Biochemist: The target is 2-iminobutanoate/2-iminopropanoate deaminase, with this sequence: MSPKRIISTPLAPQPIGPYSQAVQVGNTVYLSGQIGMNVRTNEMVTGPIRDEAQQAFTNMKAVVEASGAKMSDVVKVNIFIRNFNDFPAINDVMKEFFQSPFPARSTVGVAELPKNARVEIESIVVIE

The starting minibinder is: SINLSPDASRAEKIQAVQQQMRQVNRELRKAQEAAKTEGGPAEKDVAWYKKVMRDLKAQLRALQ

Structural biologist: All the structures here are predicted, and every binding outcome is computed from their interfaces rather than measured.

Biochemist: What happens with Q23->L/W48->K?

Structural biologist: On binder helix 1, Q23 hydrogen-bonds to the target's T9 and A62 backbone and touches its L11 and A66. On helix 2, W48 rests against target R40. The mutant is predicted to bind far worse. It has no reliable pose, and I can't separate the two edits from this result.

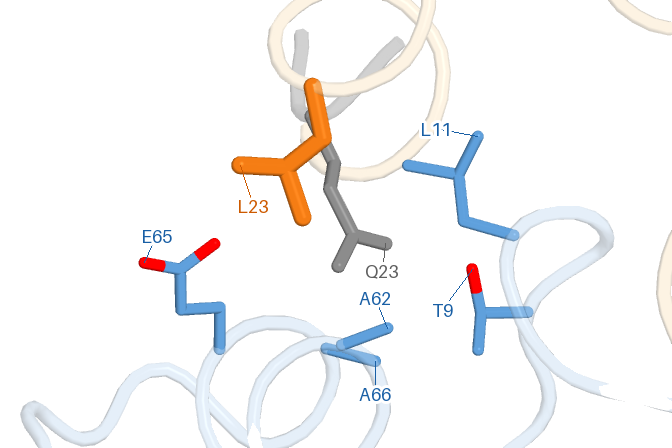
Q23->L, with the old side chain in gray, the new one in orange, and target T9, L11, A62, E65 and A66 in blue. Each close-up shows one of several predicted models, with close polar atoms joined by dashes; some don't hold up in repeat predictions, and the text doesn't count them.

Biochemist: And Q23->L alone, replacing that same hydrogen-bonding glutamine?

Structural biologist: That is predicted to bind far more tightly and becomes the working design. L23 lies against target E65, while binder I2 and Q20 gain contacts with target T9, and binder S5 hydrogen-bonds to the target's I6 backbone. Leucine may free T9 for other partners. The result also implicates W48->K in the previous loss.

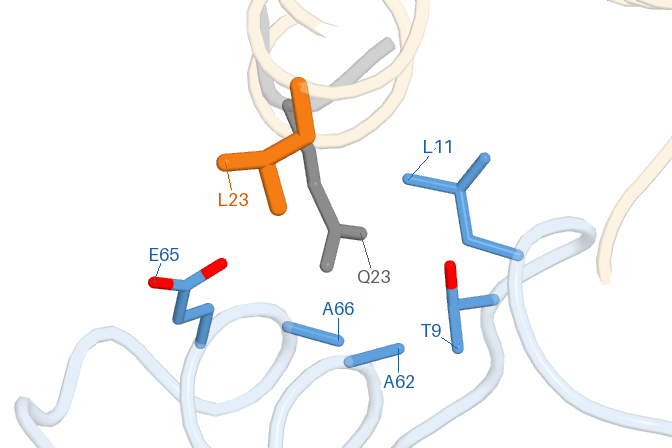
Q23->L among target T9, L11, A62, E65 and A66.

Biochemist: What about N3->T/P41->E?

Structural biologist: Binder N3 makes a backbone hydrogen bond to target S8, and binder P41 only grazes target R40. The pair is predicted to boost binding, so both edits carry forward. T3 keeps the backbone bond, and E41 forms a salt bridge with R40. That charge pairing is a plausible cause, though neither edit is tested alone.

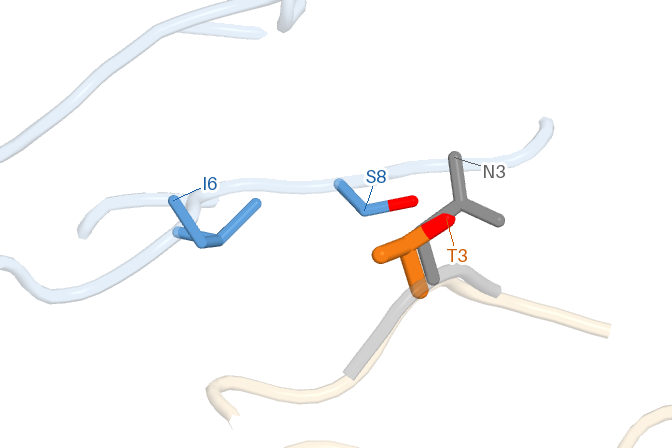
N3->T beside target I6 and S8.

Biochemist: How does I2->V/K44->E fare?

Structural biologist: Binder I2 lies along the target loop at S8, T9 and P10, and binder K44 leans on target R40. The predicted effect is strongly negative. E44 still touches R40, but V2 reaches only S8. Valine may be too short to cover the loop, although either edit could be responsible.

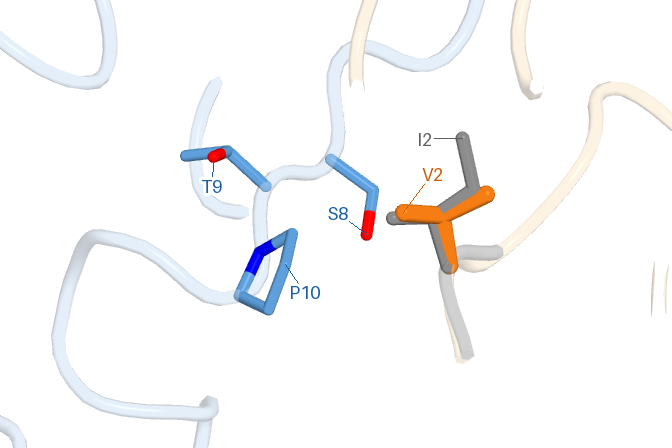
I2->V with target S8, T9 and P10.

Biochemist: Suppose that lysine against R40 becomes tyrosine, K44->Y?

Structural biologist: The mutant is predicted to bind more weakly. Y44 also rests on R40, so the contacts don't explain the drop.

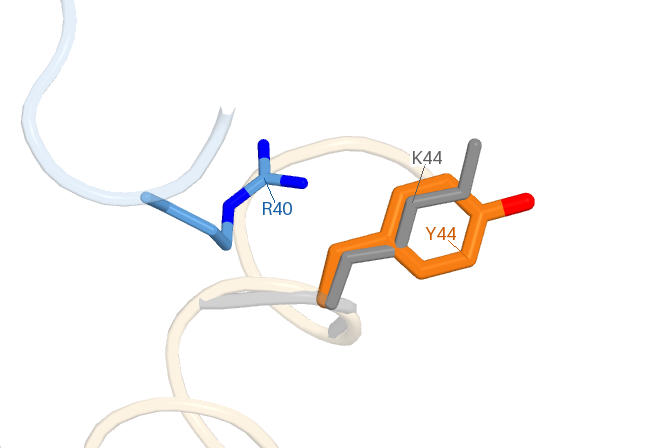
K44->Y next to target R40.

Biochemist: And K44->E by itself, at the same R40 contact?

Structural biologist: It is predicted to diminish binding, so K44 stays. E44 adds a salt bridge to R40, but binder Q20 loses contact with target P10. Another acid may be unwelcome beside the binder's E41 and D45, which already pair with R40. The loss is smaller than with I2->V included, suggesting that valine has its own cost.

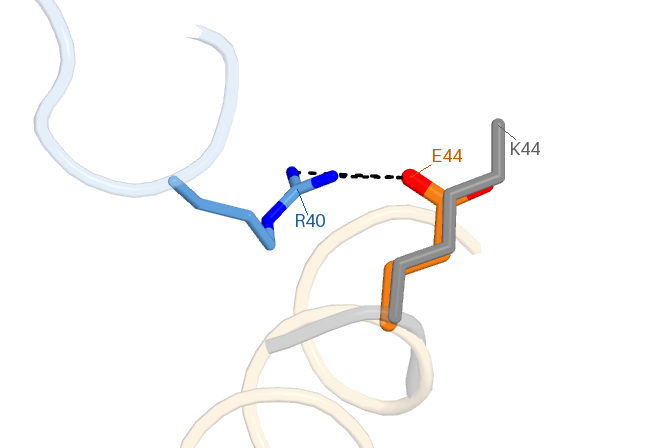
K44->E next to target R40.

Biochemist: What does Q20->N do?

Structural biologist: Q20, on binder helix 1, hydrogen-bonds to target T9 and touches T9, P10 and A66. This mutant is predicted to bind better and becomes the working design. N20 keeps the T9 and P10 contacts and adds a hydrogen bond to the target's S8 backbone. Binder Q19 and L23 now touch A66, and binder E12 forms a salt bridge with target R5. The shorter amide probably lets the helix settle more snugly.

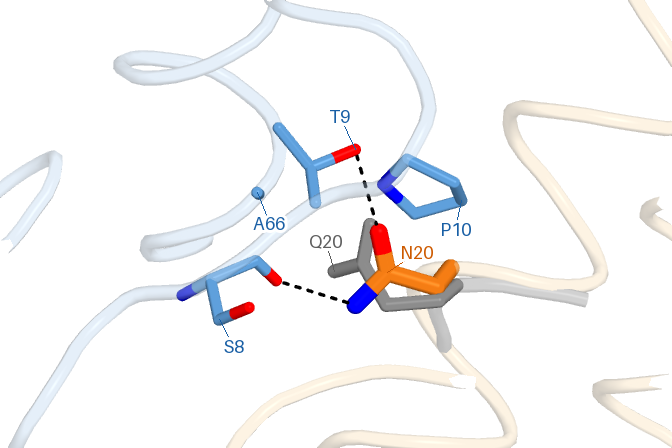
Q20->N among target S8, T9, P10 and A66.

Biochemist: How about L23->F?

Structural biologist: Binder L23 sits against E65 and A66 on a target helix. Phenylalanine there is predicted to bind far worse. The ring contacts target L11, K61 and A62, and the pose shifts. Despite some new contacts elsewhere, binder T3 and S5 lose their hydrogen bonds to target S8 and I6. The ring seems too bulky for leucine's place.

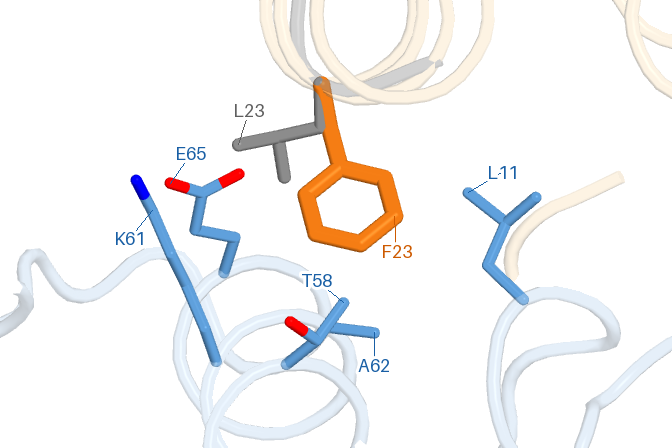
L23->F, with the old binder laid onto the new pose, near target L11, K61, A62 and E65.

Biochemist: What comes of T3->E?

Structural biologist: T3, in the binder's opening loop, touches target I6 and hydrogen-bonds through its backbone to target S8. Predicted binding is essentially unchanged, and the working design keeps threonine. E3 makes both contacts too, presumably because a backbone bond depends little on the side chain.

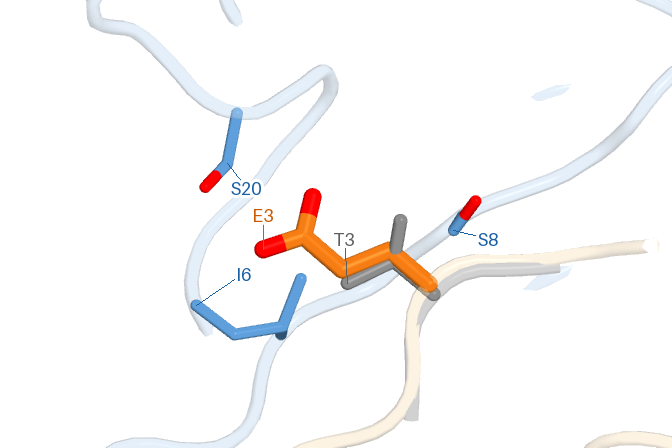
T3->E with target I6, S8 and S20.

Biochemist: What if glutamine returns, with L23->Q?

Structural biologist: Giving up leucine's contact with target E65 and A66 is predicted to diminish binding sharply. Q23 again touches target L11 and hydrogen-bonds to T9 and the A62 backbone, while binder N20 loses its hold on T9. The two amides appear to compete for that threonine.

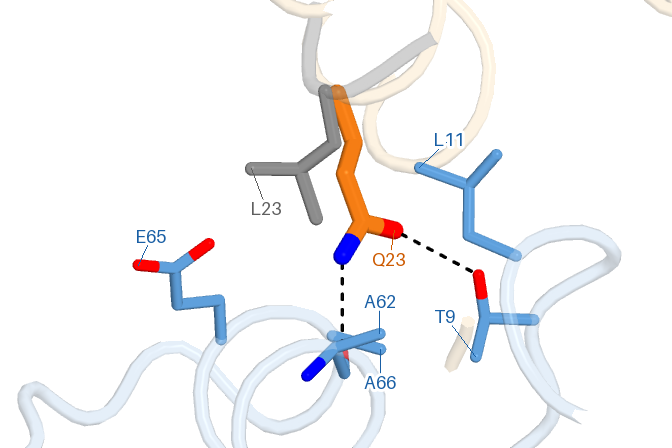
L23->Q among target T9, L11, A62, E65 and A66.

Biochemist: And W48->F?

Structural biologist: Binder W48 covers V39 and R40 in a target loop. The predicted effect is neutral, so tryptophan remains. F48 covers the same pair, which suggests a smaller aromatic ring is enough.

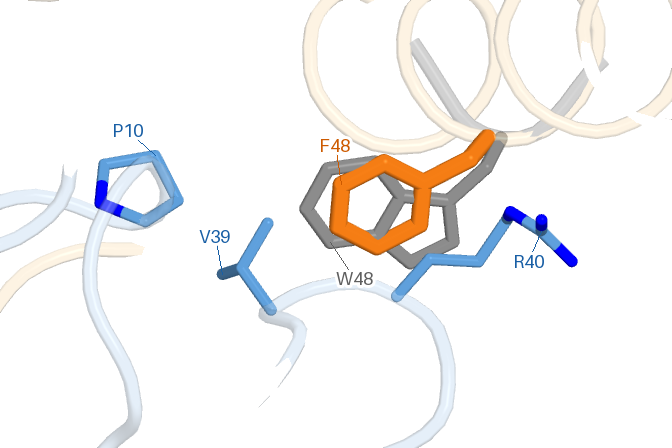
W48->F near target P10, V39 and R40.

Biochemist: What happens with A8->M?

Structural biologist: A8, in the binder's opening loop, hardly reaches target R5. The mutant is predicted to bind about as well and isn't carried forward. Methionine does lie against R5, but that added contact apparently counts for little.

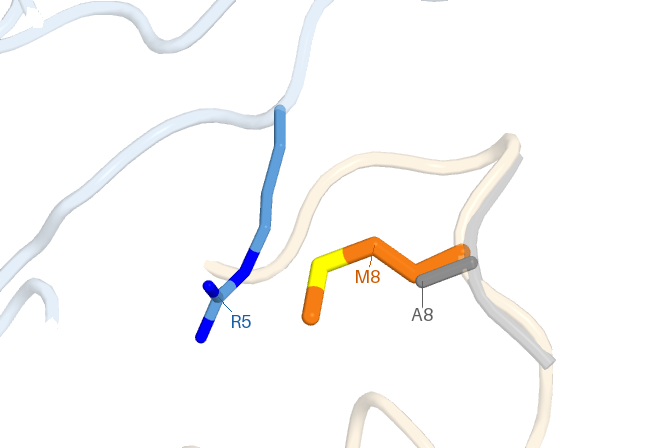
A8->M beside target R5.

Biochemist: How does V52->L compare?

Structural biologist: V52, on binder helix 2, touches target P10. Predicted binding stays about level, and valine is retained. Leucine meets the same proline, so either aliphatic side chain seems to suit its nonpolar ring.

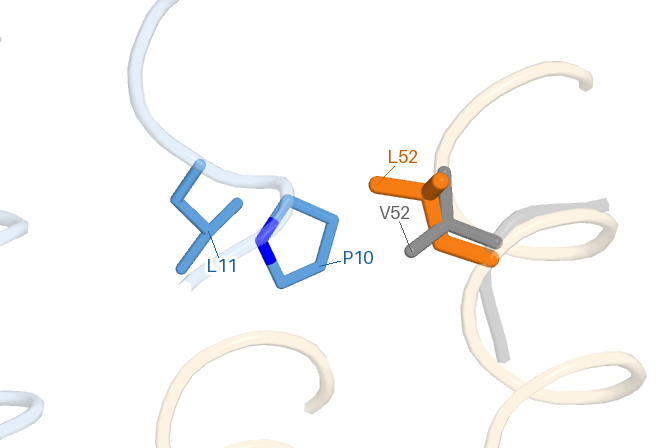
V52->L near target P10 and L11.

Biochemist: What about Q19->M/V24->D?

Structural biologist: On binder helix 1, Q19 hydrogen-bonds to the target's E65 backbone and touches its A66, while V24 rests on target L11. This mutant is predicted to bind far more weakly, with no dependable pose to read contacts from. Placing a charge against L11 is probably costly, but methionine also gives up the amide's hydrogen bond, so neither edit can be singled out.

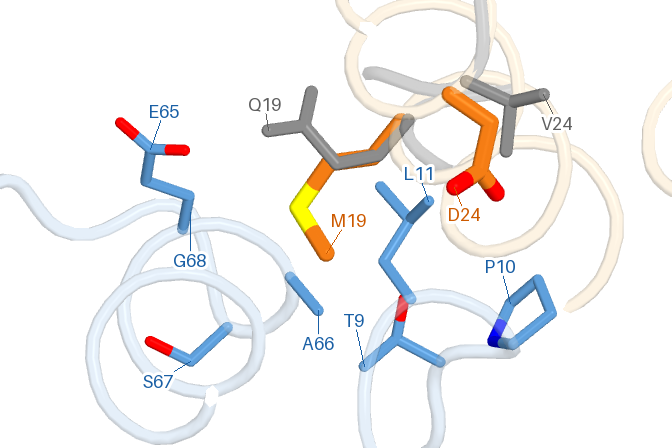
Q19->M/V24->D, laid onto the earlier design's pose, near target T9, P10, L11, E65 and A66.

Biochemist: And I2->E/E27->Q?

Structural biologist: Binder I2 spans target S8, T9 and P10, and binder E27 touches target L11. The predicted effect is negative. Q27 still meets L11, but E2 finds no stable contact, and binder T3 and S5 lose their hydrogen bonds to the target. Isoleucine may anchor the whole opening loop, though the edits aren't separated here.

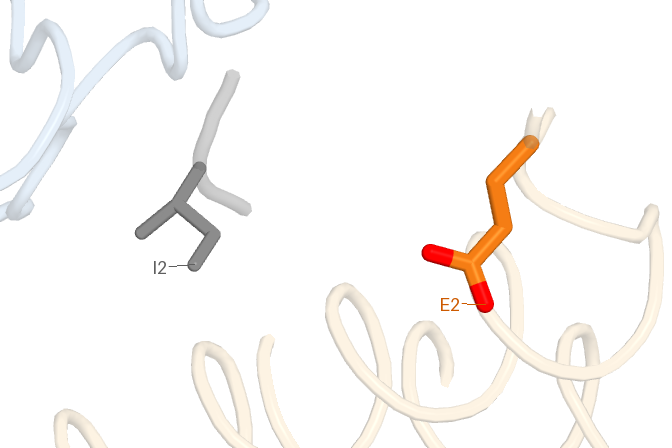
I2->E, with the old binder laid onto the new pose and no target residue close enough to be drawn.

Biochemist: What does L23->Y do?

Structural biologist: It replaces the leucine lying on target E65 and A66, and the mutant is predicted to bind much worse. Y23 touches target L11, A62 and E65, while binder Q19 loses contact with A66. Like glutamine and phenylalanine, tyrosine reaches toward L11 and A62, where it may disturb the fit of neighboring residues.

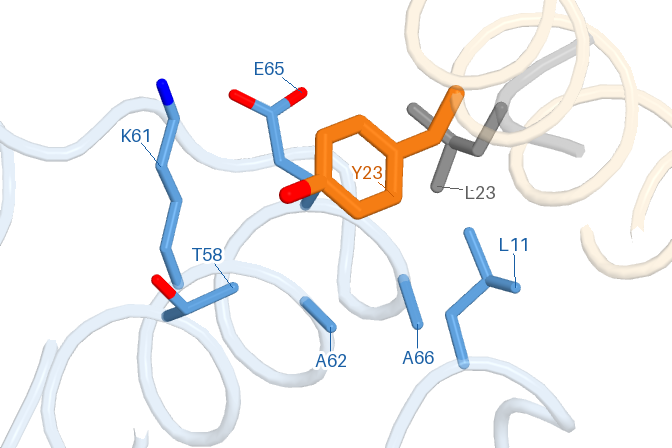
L23->Y among target L11, A62, E65 and A66.

Biochemist: And K44->W?

Structural biologist: Binder K44 lies against target R40, and swapping it for tryptophan is predicted to diminish binding greatly. W44 only brushes R40. Farther away, binder I2 loses target T9, and the hydrogen bonds from binder T3 and S5 disappear. Since tyrosine and glutamate also fall short, lysine may offer both a slender chain beside R40 and a charge that suits the binder's nearby acids.

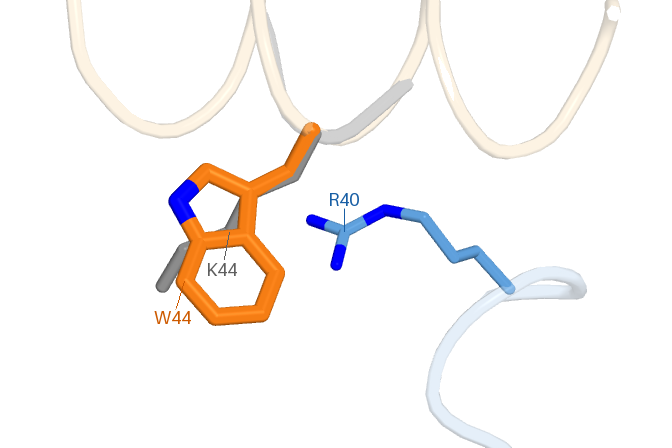
K44->W next to target R40.

Biochemist: Which design comes out best overall?

Structural biologist: The one carrying N3->T/Q20->N/Q23->L/P41->E. It has a confidently modelled interface and is predicted to bind far better than the start. Its sequence is: SITLSPDASRAEKIQAVQQNMRLVNRELRKAQEAAKTEGGEAEKDVAWYKKVMRDLKAQLRALQ

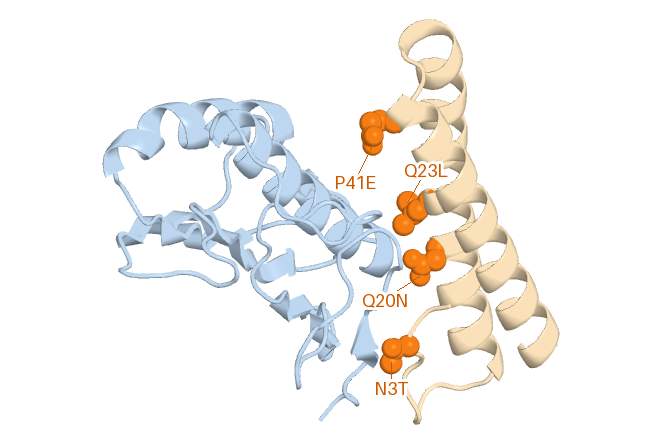
The whole final complex, with the target in pale blue, the binder in pale orange, and side chains that differ from the start as orange spheres.

Biochemist: So what does this target want from a binder?

Structural biologist: The predictions favor a close fit around the target loop from S8 to L11. That means isoleucine at binder position 2, a short amide at 20 to hydrogen-bond with S8 and T9, and leucine at 23 against the target's E65 and A66. Binder V24 and Y49 offer nonpolar surface to target L11, and valine or leucine at 52 covers P10. Position 3 bonds through its backbone and accepts threonine or glutamate, while binder S5 holds the target's I6 backbone.

Around target R40, the predictions favor acids at binder positions 41 and 45, lysine at 44, and tryptophan or phenylalanine at 48, though the glutamate at 41 is only tested alongside another edit.

They disfavor glutamine or aromatic rings at binder position 23, and glutamate or aromatic rings at 44. The paired edits also argue, less directly, against shortening or charging position 2, putting lysine at 48, or placing an acid at 24 against the target's L11.